# An antibody meets a SUI1 domain, swap by swap

Our target was the SUI1 domain-containing protein from leotiomyceta: MSIENLKTHDPFAEADEDTGETKQAQNYIHIRIQQRNGRKTLTTVQGLPKKFDQKKILKVIKKKFACNGTIVSDTDMGEVIQLQGDQRKDVQHFLTDKEGLELSPKSIKVHGF

The starting antibody Fv, numbered sequentially along each chain, was: VH: QVQLQESGPGLVKPSETLSLTCTVSGFSDSGYGVHWVRQAPGKGLEWLGVISGSGNTNYNTPFTSRLTISVDTSKNQFSLKLSSVTAADTAVYYCARSLIIGFDHWGQGTLVTVSS VL: EIVLTQSPDFQSVTPKEKVTITCRASQSVDNDLHWYQQKPDQSPKLLIKHAKTLESGIPSRFSGSGSGTDFTLTINSLEAEDAATYYCQQSDDFPFTFGQGTKLEIK

Predicted structure:
């Protein structure tokens, strides 16, 4: 199965405007860990380009990393992928690998290393 | 060429721990991990769990308290331990690889009998 | 957990006839449904991946169809070596699950 199945077929998703978005606030993809009240660690992935279908990406990631996960919506951050455990390295690798999303490492910020 | 081979004792006493090893060669970086599946004699296939190359695990619900899957990446060996076994755990145990989706490579399987 | 129910459990079939085996999922699994063939004393063998894609080396008489909850494996002209047990399996969400199996025998 090729990487192309991970992209949306919806042309409106690519037509979503980022017109006027410009600034210094480059659209980084943020990979963070969160600890909930001393319980399980979660990894969050925020800011994936809209050309990607996040549901399909989550399915691939869950299988590849053997972890649970979900997509949550946030008023400020939009859709955020949440993964059980510390998946920061595996996510970074998947996002940049040619068998993954082939994104530039410069567009990704991994927090908490 | 990907190859998987299960090994371990064929007989285990009730209440003891079943311990198996899967040795993998030709493993692809794009694999989703190594899965364990079992089949009781004359019965269907039952998925037990998976481990990724980085050591993440996911276990089928009935086994979460008894099952441990681990990996030694230096030896390309994957281990299964199932504690507190009973006769119901008698089965052929397979390890299998998922390249993208689906189990495209399986070991030959090893029969483990739980008997006094 | 996603339950897969196969139909029929058993079927006795004349060579060269068309065989249809169904698999119904308790909830949508999109196209993450795979088919395996298992002959006695052998490991399962992947036939169809992603509902419809024939695995390399599998004869073209095998085909798969469906999406969501209803899936079909078809053998268009049964041959004697196709006597086996067939399983569907979903990989949409953990835990992965198998159907109960469909045993085909040759008349």
């Amino acid at each position: 199965m090729s990487i192309e199945n991970l992209k949306t077929h919806d042309p409106f998703a690519e037509a979503d405007e980022d017109t006027g978005e410009t600034k210094q606030a480059q659209n980084y993809i943020h990979i963070r860990i969160q600890q909930r009240n001393g319980r399980k660690t979660l990894t969050t992935v925020q800011g994936l380009p809209k050309k990607f279908d996040q549901k399909k990406i989550l399915k691939v990631i869950k299988k590849k990393f053997a972890c649970n996960g979900t997509i949550v919506s946030d008023t400020d951050m939009g859709e955020v992928i949440q993964l059980q455990g510390d998946q920061r390295k595996d996510v970074q690798h998947f996002l940049t690998d040619k068998e993954g999303l082939e994104l530039s490492p410069k567009s990704i910020k991994v927090h908490g290393f | 060429q990907v190859q998987l081979q299960e090994s371990g004792p064929g007989l285990v006493k009730p209440s003891e721990t079943l311990s198996l090893t899967c040795t993998v060669s030709g493993f692809s970086d794009s694999g989703y991990g190594v899965h364990w599946v079992r089949q009781a004699p004359g019965k269907g296939l039952e998925w037990l769990g998976v481990i990724s190359g980085s050591g993440n695990t996911n276990y089928n619900t009935p086994f979460t308290s008894r099952l441990t899957i681990s990996v030694d990446t230096s030896k390309n060996q994957f281990s299964l331990k199932l504690s507190s076994v009973t006769a119901a755990d008698t089965a052929v145990y397979y390890c299998a690889r998922s390249l993208i989706i689906g189990f495209d490579h399986w070991g030959q399987g090893t029969l483990v009998t739980v008997s006094s | 957990e996603i339950v897969l129910t196969q139909s029929p459990d058993f079927q006795s079939v004349t060579p060269k006839e068309k065989v249809t085996i169904t698999c119904r999922a308790s909830q949508s699994v999109d196209n993450d449904l795979h088919w395996y063939q298992q002959k006695p004393d052998q490991s399962p063998k992947l036939l169809i991946k992603h509902a419809k894609t024939l695995e390399s080396g599998i004869p073209s008489r095998f085909s798969g169809s469906g999406s969501g909850t209803d899936f079909t494996l078809t053998i268009n002209s049964l041959e004697a070596e196709d006597a086996a047990t067939y399983y569907c399996q979903q990989s949409d969400d953990f835990p992965f699950t198998f159907g109960q199996g469909t045993k085909l025998e040759i008349k």

Every structure and outcome here was computed, and none was measured.

## The heavy chain's contacts and the light chain's aspartates

Our first mutant combined heavy N56->D with light D32->E. Heavy N56 had rested against target A66 and hydrogen-bonded to Q87 and the F65 backbone, while light D32 had formed salt bridges with target K59 and K63. By the model, this mutant was far less likely to bind than the start. No reliable complex emerged, so either the lost amide donor or the longer acid could have been responsible.

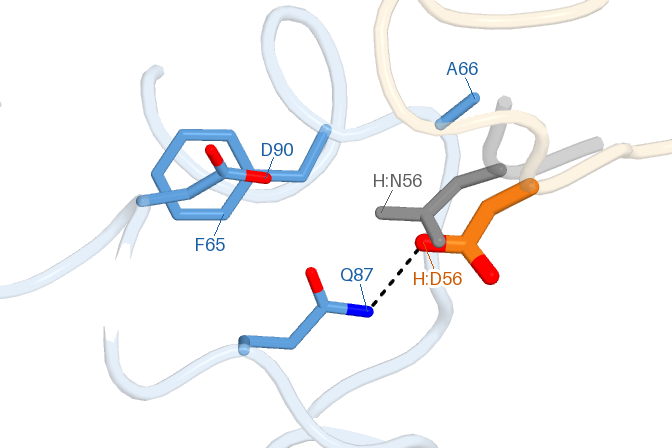
Heavy N56->D near target F65, A66, Q87 and D90, with the old side chain gray, the new one orange and target residues blue. In every panel, a dashed line is a polar contact in that particular model; the description keeps to bonds found in a majority of the models.

Next came light D93->N, in CDR-L3, where the aspartate had formed a salt bridge with target K62. The swap was computed to be strongly unfavorable, and the antibody's placement became uncertain. Asparagine is nearly the same shape as aspartate, so the charge was probably what mattered.

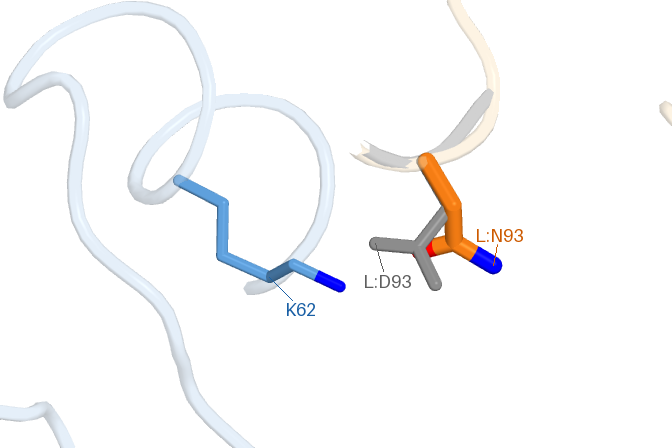
Light D93->N laid onto the earlier design's pose, beside target K62.

Heavy Y32->H was then paired with heavy N56->T. The tyrosine, in CDR-H1, had leaned on target K63 and K64, and the asparagine had engaged F65, A66 and Q87. The model made binding much less likely and offered no dependable structure. Both replacements were smaller and may have fallen short of their partners.

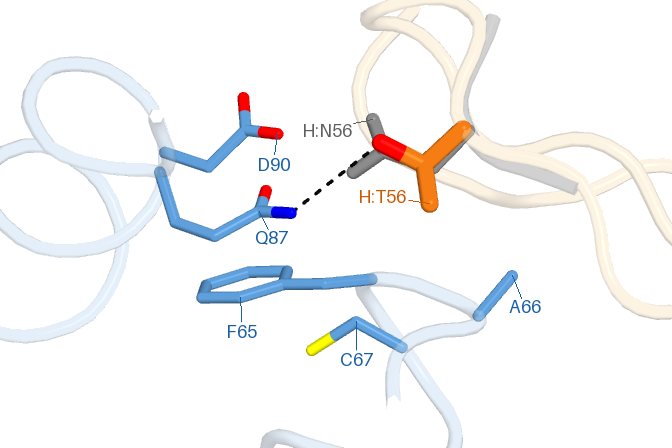
Heavy N56->T among target F65, A66, Q87 and D90.

What about light D92->T, at another salt bridge to target K59? This was computed to be unfavorable. The antibody shifted, and the threonine only grazed target K59, K62 and K63. Heavy I100 gained contact with target V60, apparently too little to repay the lost charge pair.

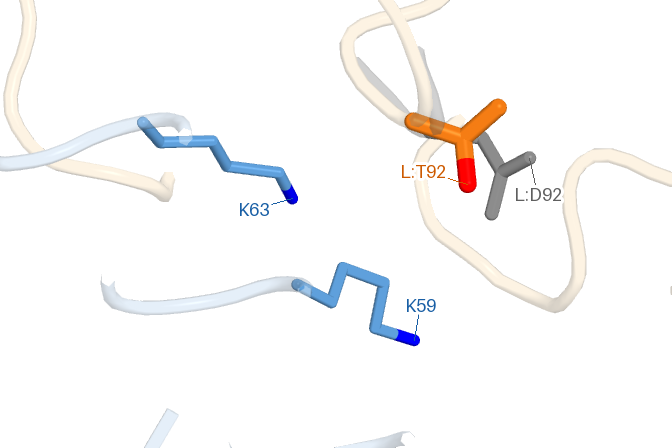
Light D92->T beside target K59 and K63.

## CDR-H2 and the surrounding loops

Heavy S52->D put an acid where a CDR-H2 serine had sat against target F65. The mutant was far less likely to bind, by the model, and its contacts could not be trusted. A carboxylate may have been hard to accommodate so near target F65 and the acidic D90.

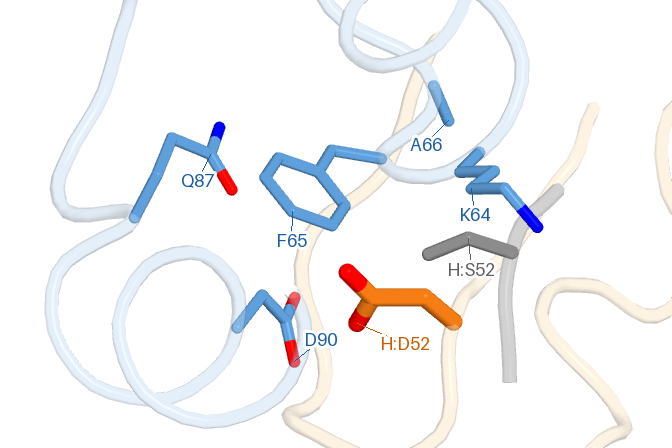
Heavy S52->D near target F65, A66 and D90.

Heavy S52->G removed the side chain that had met target F65. This too was computed to be highly unfavorable, with no clear bound arrangement. Glycine may have left a gap or loosened the loop.

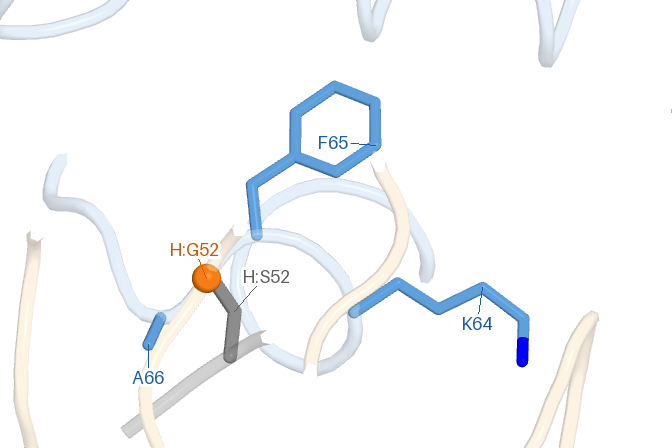
Heavy S52->G near target K64, F65 and A66.

The next mutant introduced large aromatics through light D30->Y and light H50->W. Light D30 had paired its charge with target K59, whereas light H50, in CDR-L2, had no consistent partner. Binding became much less likely, by the model, which could not settle on a complex. Lost charge or added bulk might explain it.

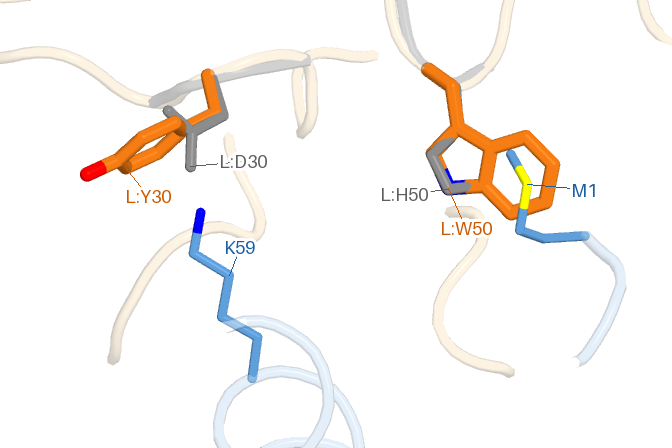
Light D30->Y and H50->W laid onto the earlier design's pose, with target M1 and K59.

Heavy N58->V came with heavy I101->N. The asparagine had hydrogen-bonded to target N68, and the isoleucine, in CDR-H3, had only brushed target K63. Together they were computed to be unfavorable, so the start remained the best design so far. The geometry was uncertain. Valine's side chain cannot hydrogen-bond, a plausible cost, though the other swap may have contributed.

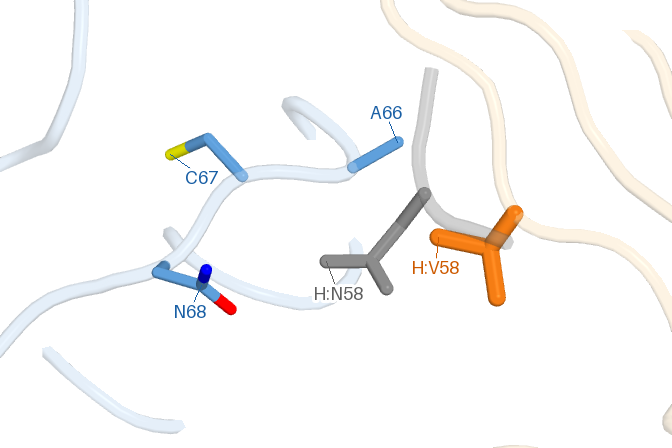
Heavy N58->V beside target A66, C67 and N68.

Then heavy G31->K was combined with light F94->W. The glycine had skimmed target K64, while the phenylalanine, in CDR-L3, had lain against target K62, K63 and A66. This mutant was more likely to bind, by the model, and became the best design so far.

The tryptophan still lay against target K63 and A66 and now hydrogen-bonded to the backbone of K62 and C67. Heavy K31 hardly reached target E99, and heavy Y32 lost its contact with target K64. Tryptophan offers a broad ring with an NH donor, which may have suited this exposed backbone, but neither swap was tested alone. Both were carried forward.

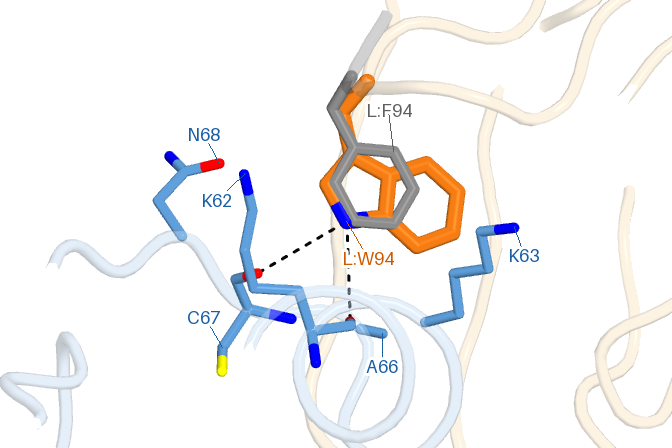
Light F94->W among target K62, K63, A66 and C67.

On that background came heavy S52->F and heavy S54->N. The first serine had touched target F65, and the second had hydrogen-bonded to target D90. The pair was computed to be strongly unfavorable and gave no credible complex. The ring may have crowded the site, or the amide may have been a poor substitute for the hydroxyl.

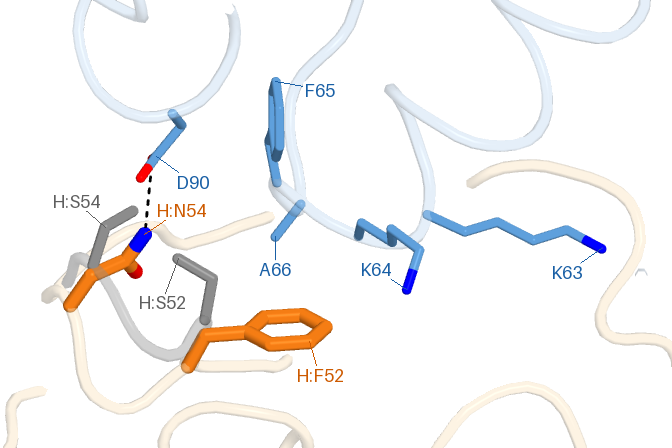
Heavy S52->F and S54->N near target F65, A66 and D90.

Heavy S52->G returned alongside light D32->L, altering the contact with target F65 and the salt bridges to target K59 and K63. By the model, this mutant was far less likely to bind than the best design so far. The glycine just skimmed target K64 and A66, and the leucine K59 and K63, although heavy V50 settled against target A66. The glycine swap had already been costly alone, and removing an acid from between lysines probably added to that.

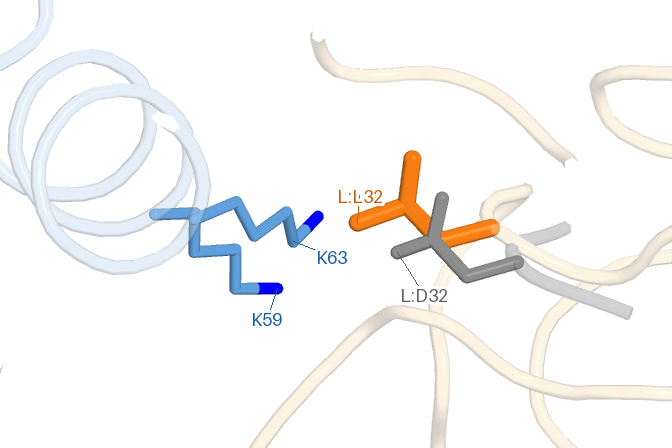
Light D32->L beside target K59 and K63.

Heavy V50->Y enlarged a residue that, in the best design so far, only grazed target A66. The computed effect was very unfavorable, with no reliable placement. Perhaps there was no room for a ring at the base of CDR-H2, however light the valine's contact looked.

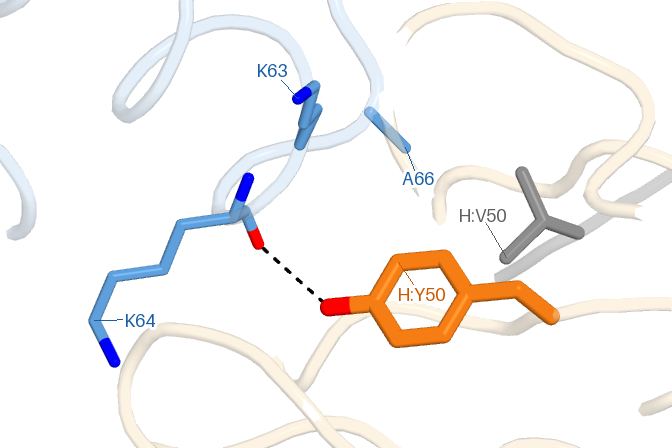
Heavy V50->Y near target K63, K64 and A66.

## Along the target helix, from K59 to F65

In CDR-H3, heavy I100->L rearranged a side chain that had rested on target K63. The swap was computed to be favorable and joined the best design so far. Leucine reached target V60, K63 and K64. Size and charge were unchanged, so moving the branch outward probably improved the fit against the helix, where lysine stems offer nonpolar surface.

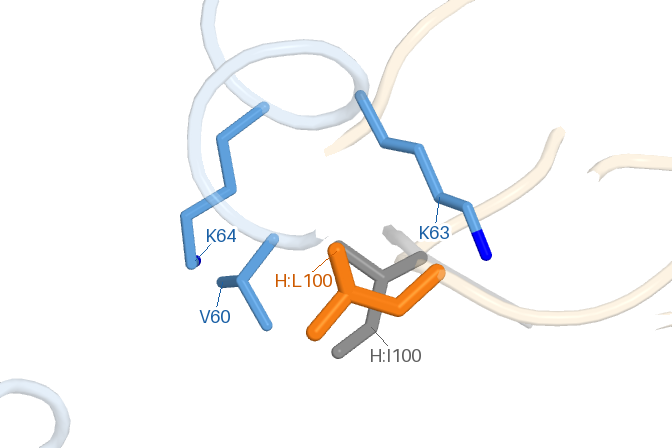
Heavy I100->L beside target V60, K63 and K64.

Heavy S52->T kept the hydroxyl and added a methyl at the contact with target F65. The mutant was less likely to bind, by the model. Threonine met target A66 instead, heavy N58 also gained contact there, and heavy L100 lost target V60. Even one methyl seemed enough to disturb the fit.

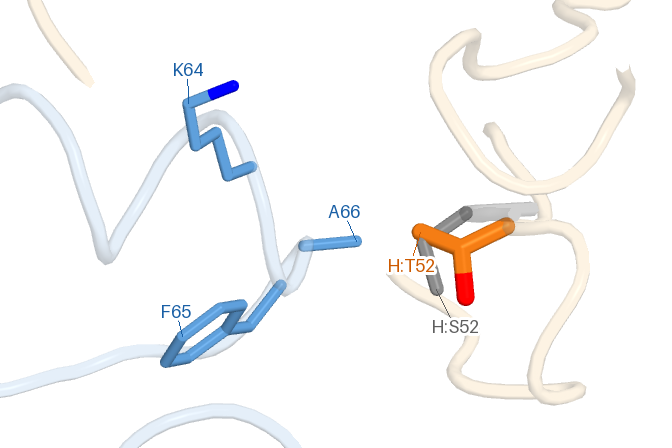
Heavy S52->T near target K64, F65 and A66.

Heavy S52->T was tried again with heavy V34->H. The serine had touched target F65, while the valine, in CDR-H1, had no regular partner. This combination was also computed to be unfavorable. The histidine found no partner either, and the previous mutant's contact changes recurred, now with a hydrogen bond from heavy N56 to target D90. The threonine was probably the main cost.

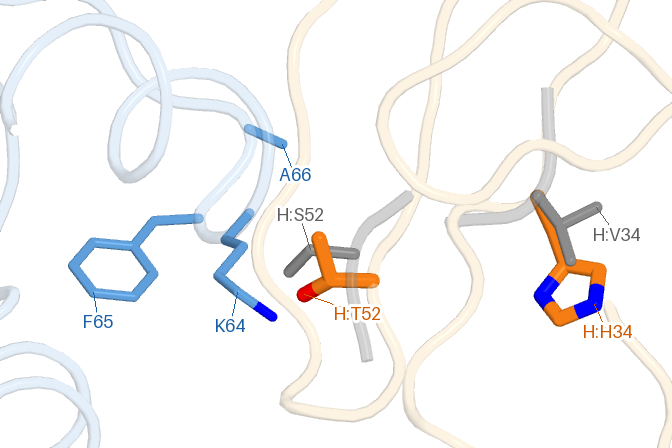
Heavy S52->T and V34->H with target K64, F65 and A66.

In CDR-L1, light D30->T replaced an aspartate that had formed a salt bridge with target K59. The swap was computed to be about neutral and was not kept. Threonine hydrogen-bonded to the same lysine, which may have sufficed with light D32 and D92 still supplying charge nearby.

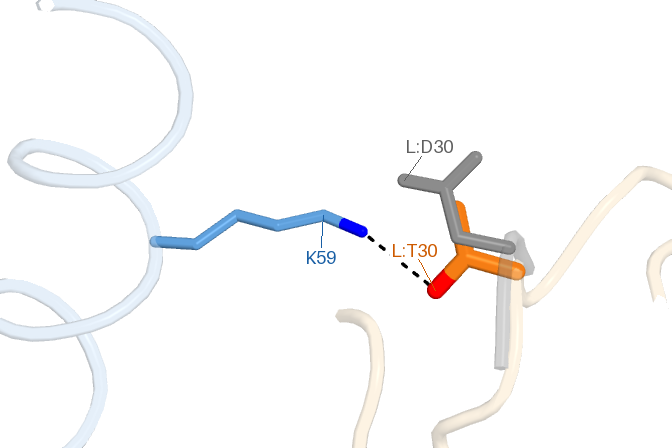
Light D30->T beside target K59.

Heavy G33->N, in CDR-H1, was paired with heavy L99->D, in CDR-H3. The glycine had made no lasting contact, and the leucine had only brushed target K64. By the model, this mutant was more likely to bind, and both swaps were kept.

The asparagine hydrogen-bonded to the backbone of target K63 and K64, while the aspartate had no stable partner. Heavy V50 and N56 came against target A66, and light F96 against target K63, although heavy L100 lost target V60. The amide may have anchored the helix end, and the acid may have complemented the lysines from a distance, but their contributions were not separated.

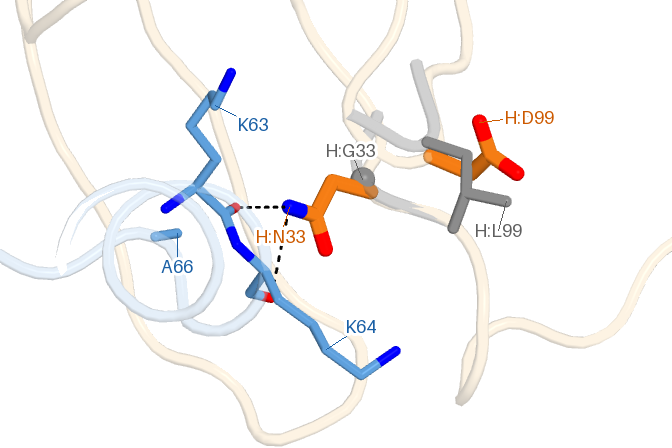
Heavy G33->N and L99->D with target K63, K64 and A66.

## The whole interface

That mutant was the best overall and, by the model, far more likely to bind than the start. It carried heavy G31->K, G33->N, L99->D and I100->L, together with light F94->W.

Its sequence was: VH: QVQLQESGPGLVKPSETLSLTCTVSGFSDSKYNVHWVRQAPGKGLEWLGVISGSGNTNYNTPFTSRLTISVDTSKNQFSLKLSSVTAADTAVYYCARSDLIGFDHWGQGTLVTVSS VL: EIVLTQSPDFQSVTPKEKVTITCRASQSVDNDLHWYQQKPDQSPKLLIKHAKTLESGIPSRFSGSGSGTDFTLTINSLEAEDAATYYCQQSDDWPFTFGQGTKLEIK

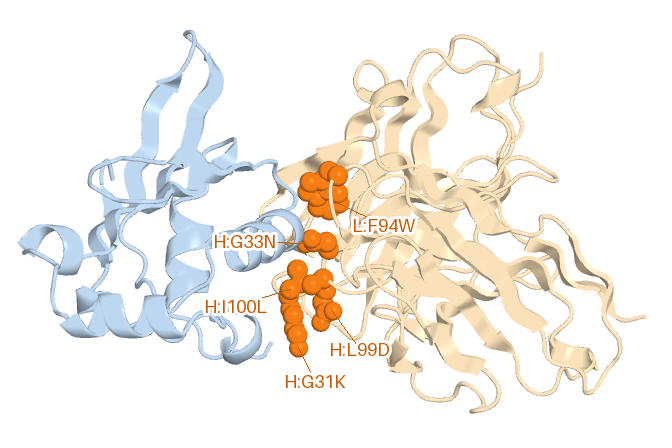
The final complex, with the target pale blue, the antibody pale orange and side chains that differ from the start as orange spheres.

So what did this target want? The predictions favored aspartates at light 32, 92 and 93, facing target K59, K62 and K63. Single swaps supported that at light 92 and 93, while light 30 tolerated threonine. They also favored leucine at heavy 100 against the helix. Light W94 and heavy N33 supplied hydrogen bonds to the target backbone, though each arrived with a second swap.

In CDR-H2, the predictions favored keeping a compact heavy V50, serine at heavy 52, and the polar heavy S54, N56 and N58 facing target D90, Q87 and N68, although those last three were changed only in pairs. The things to avoid were neutralizing light D92 or D93, putting a tyrosine at heavy 50, and replacing heavy S52, where every mutant tried was computed to be unfavorable.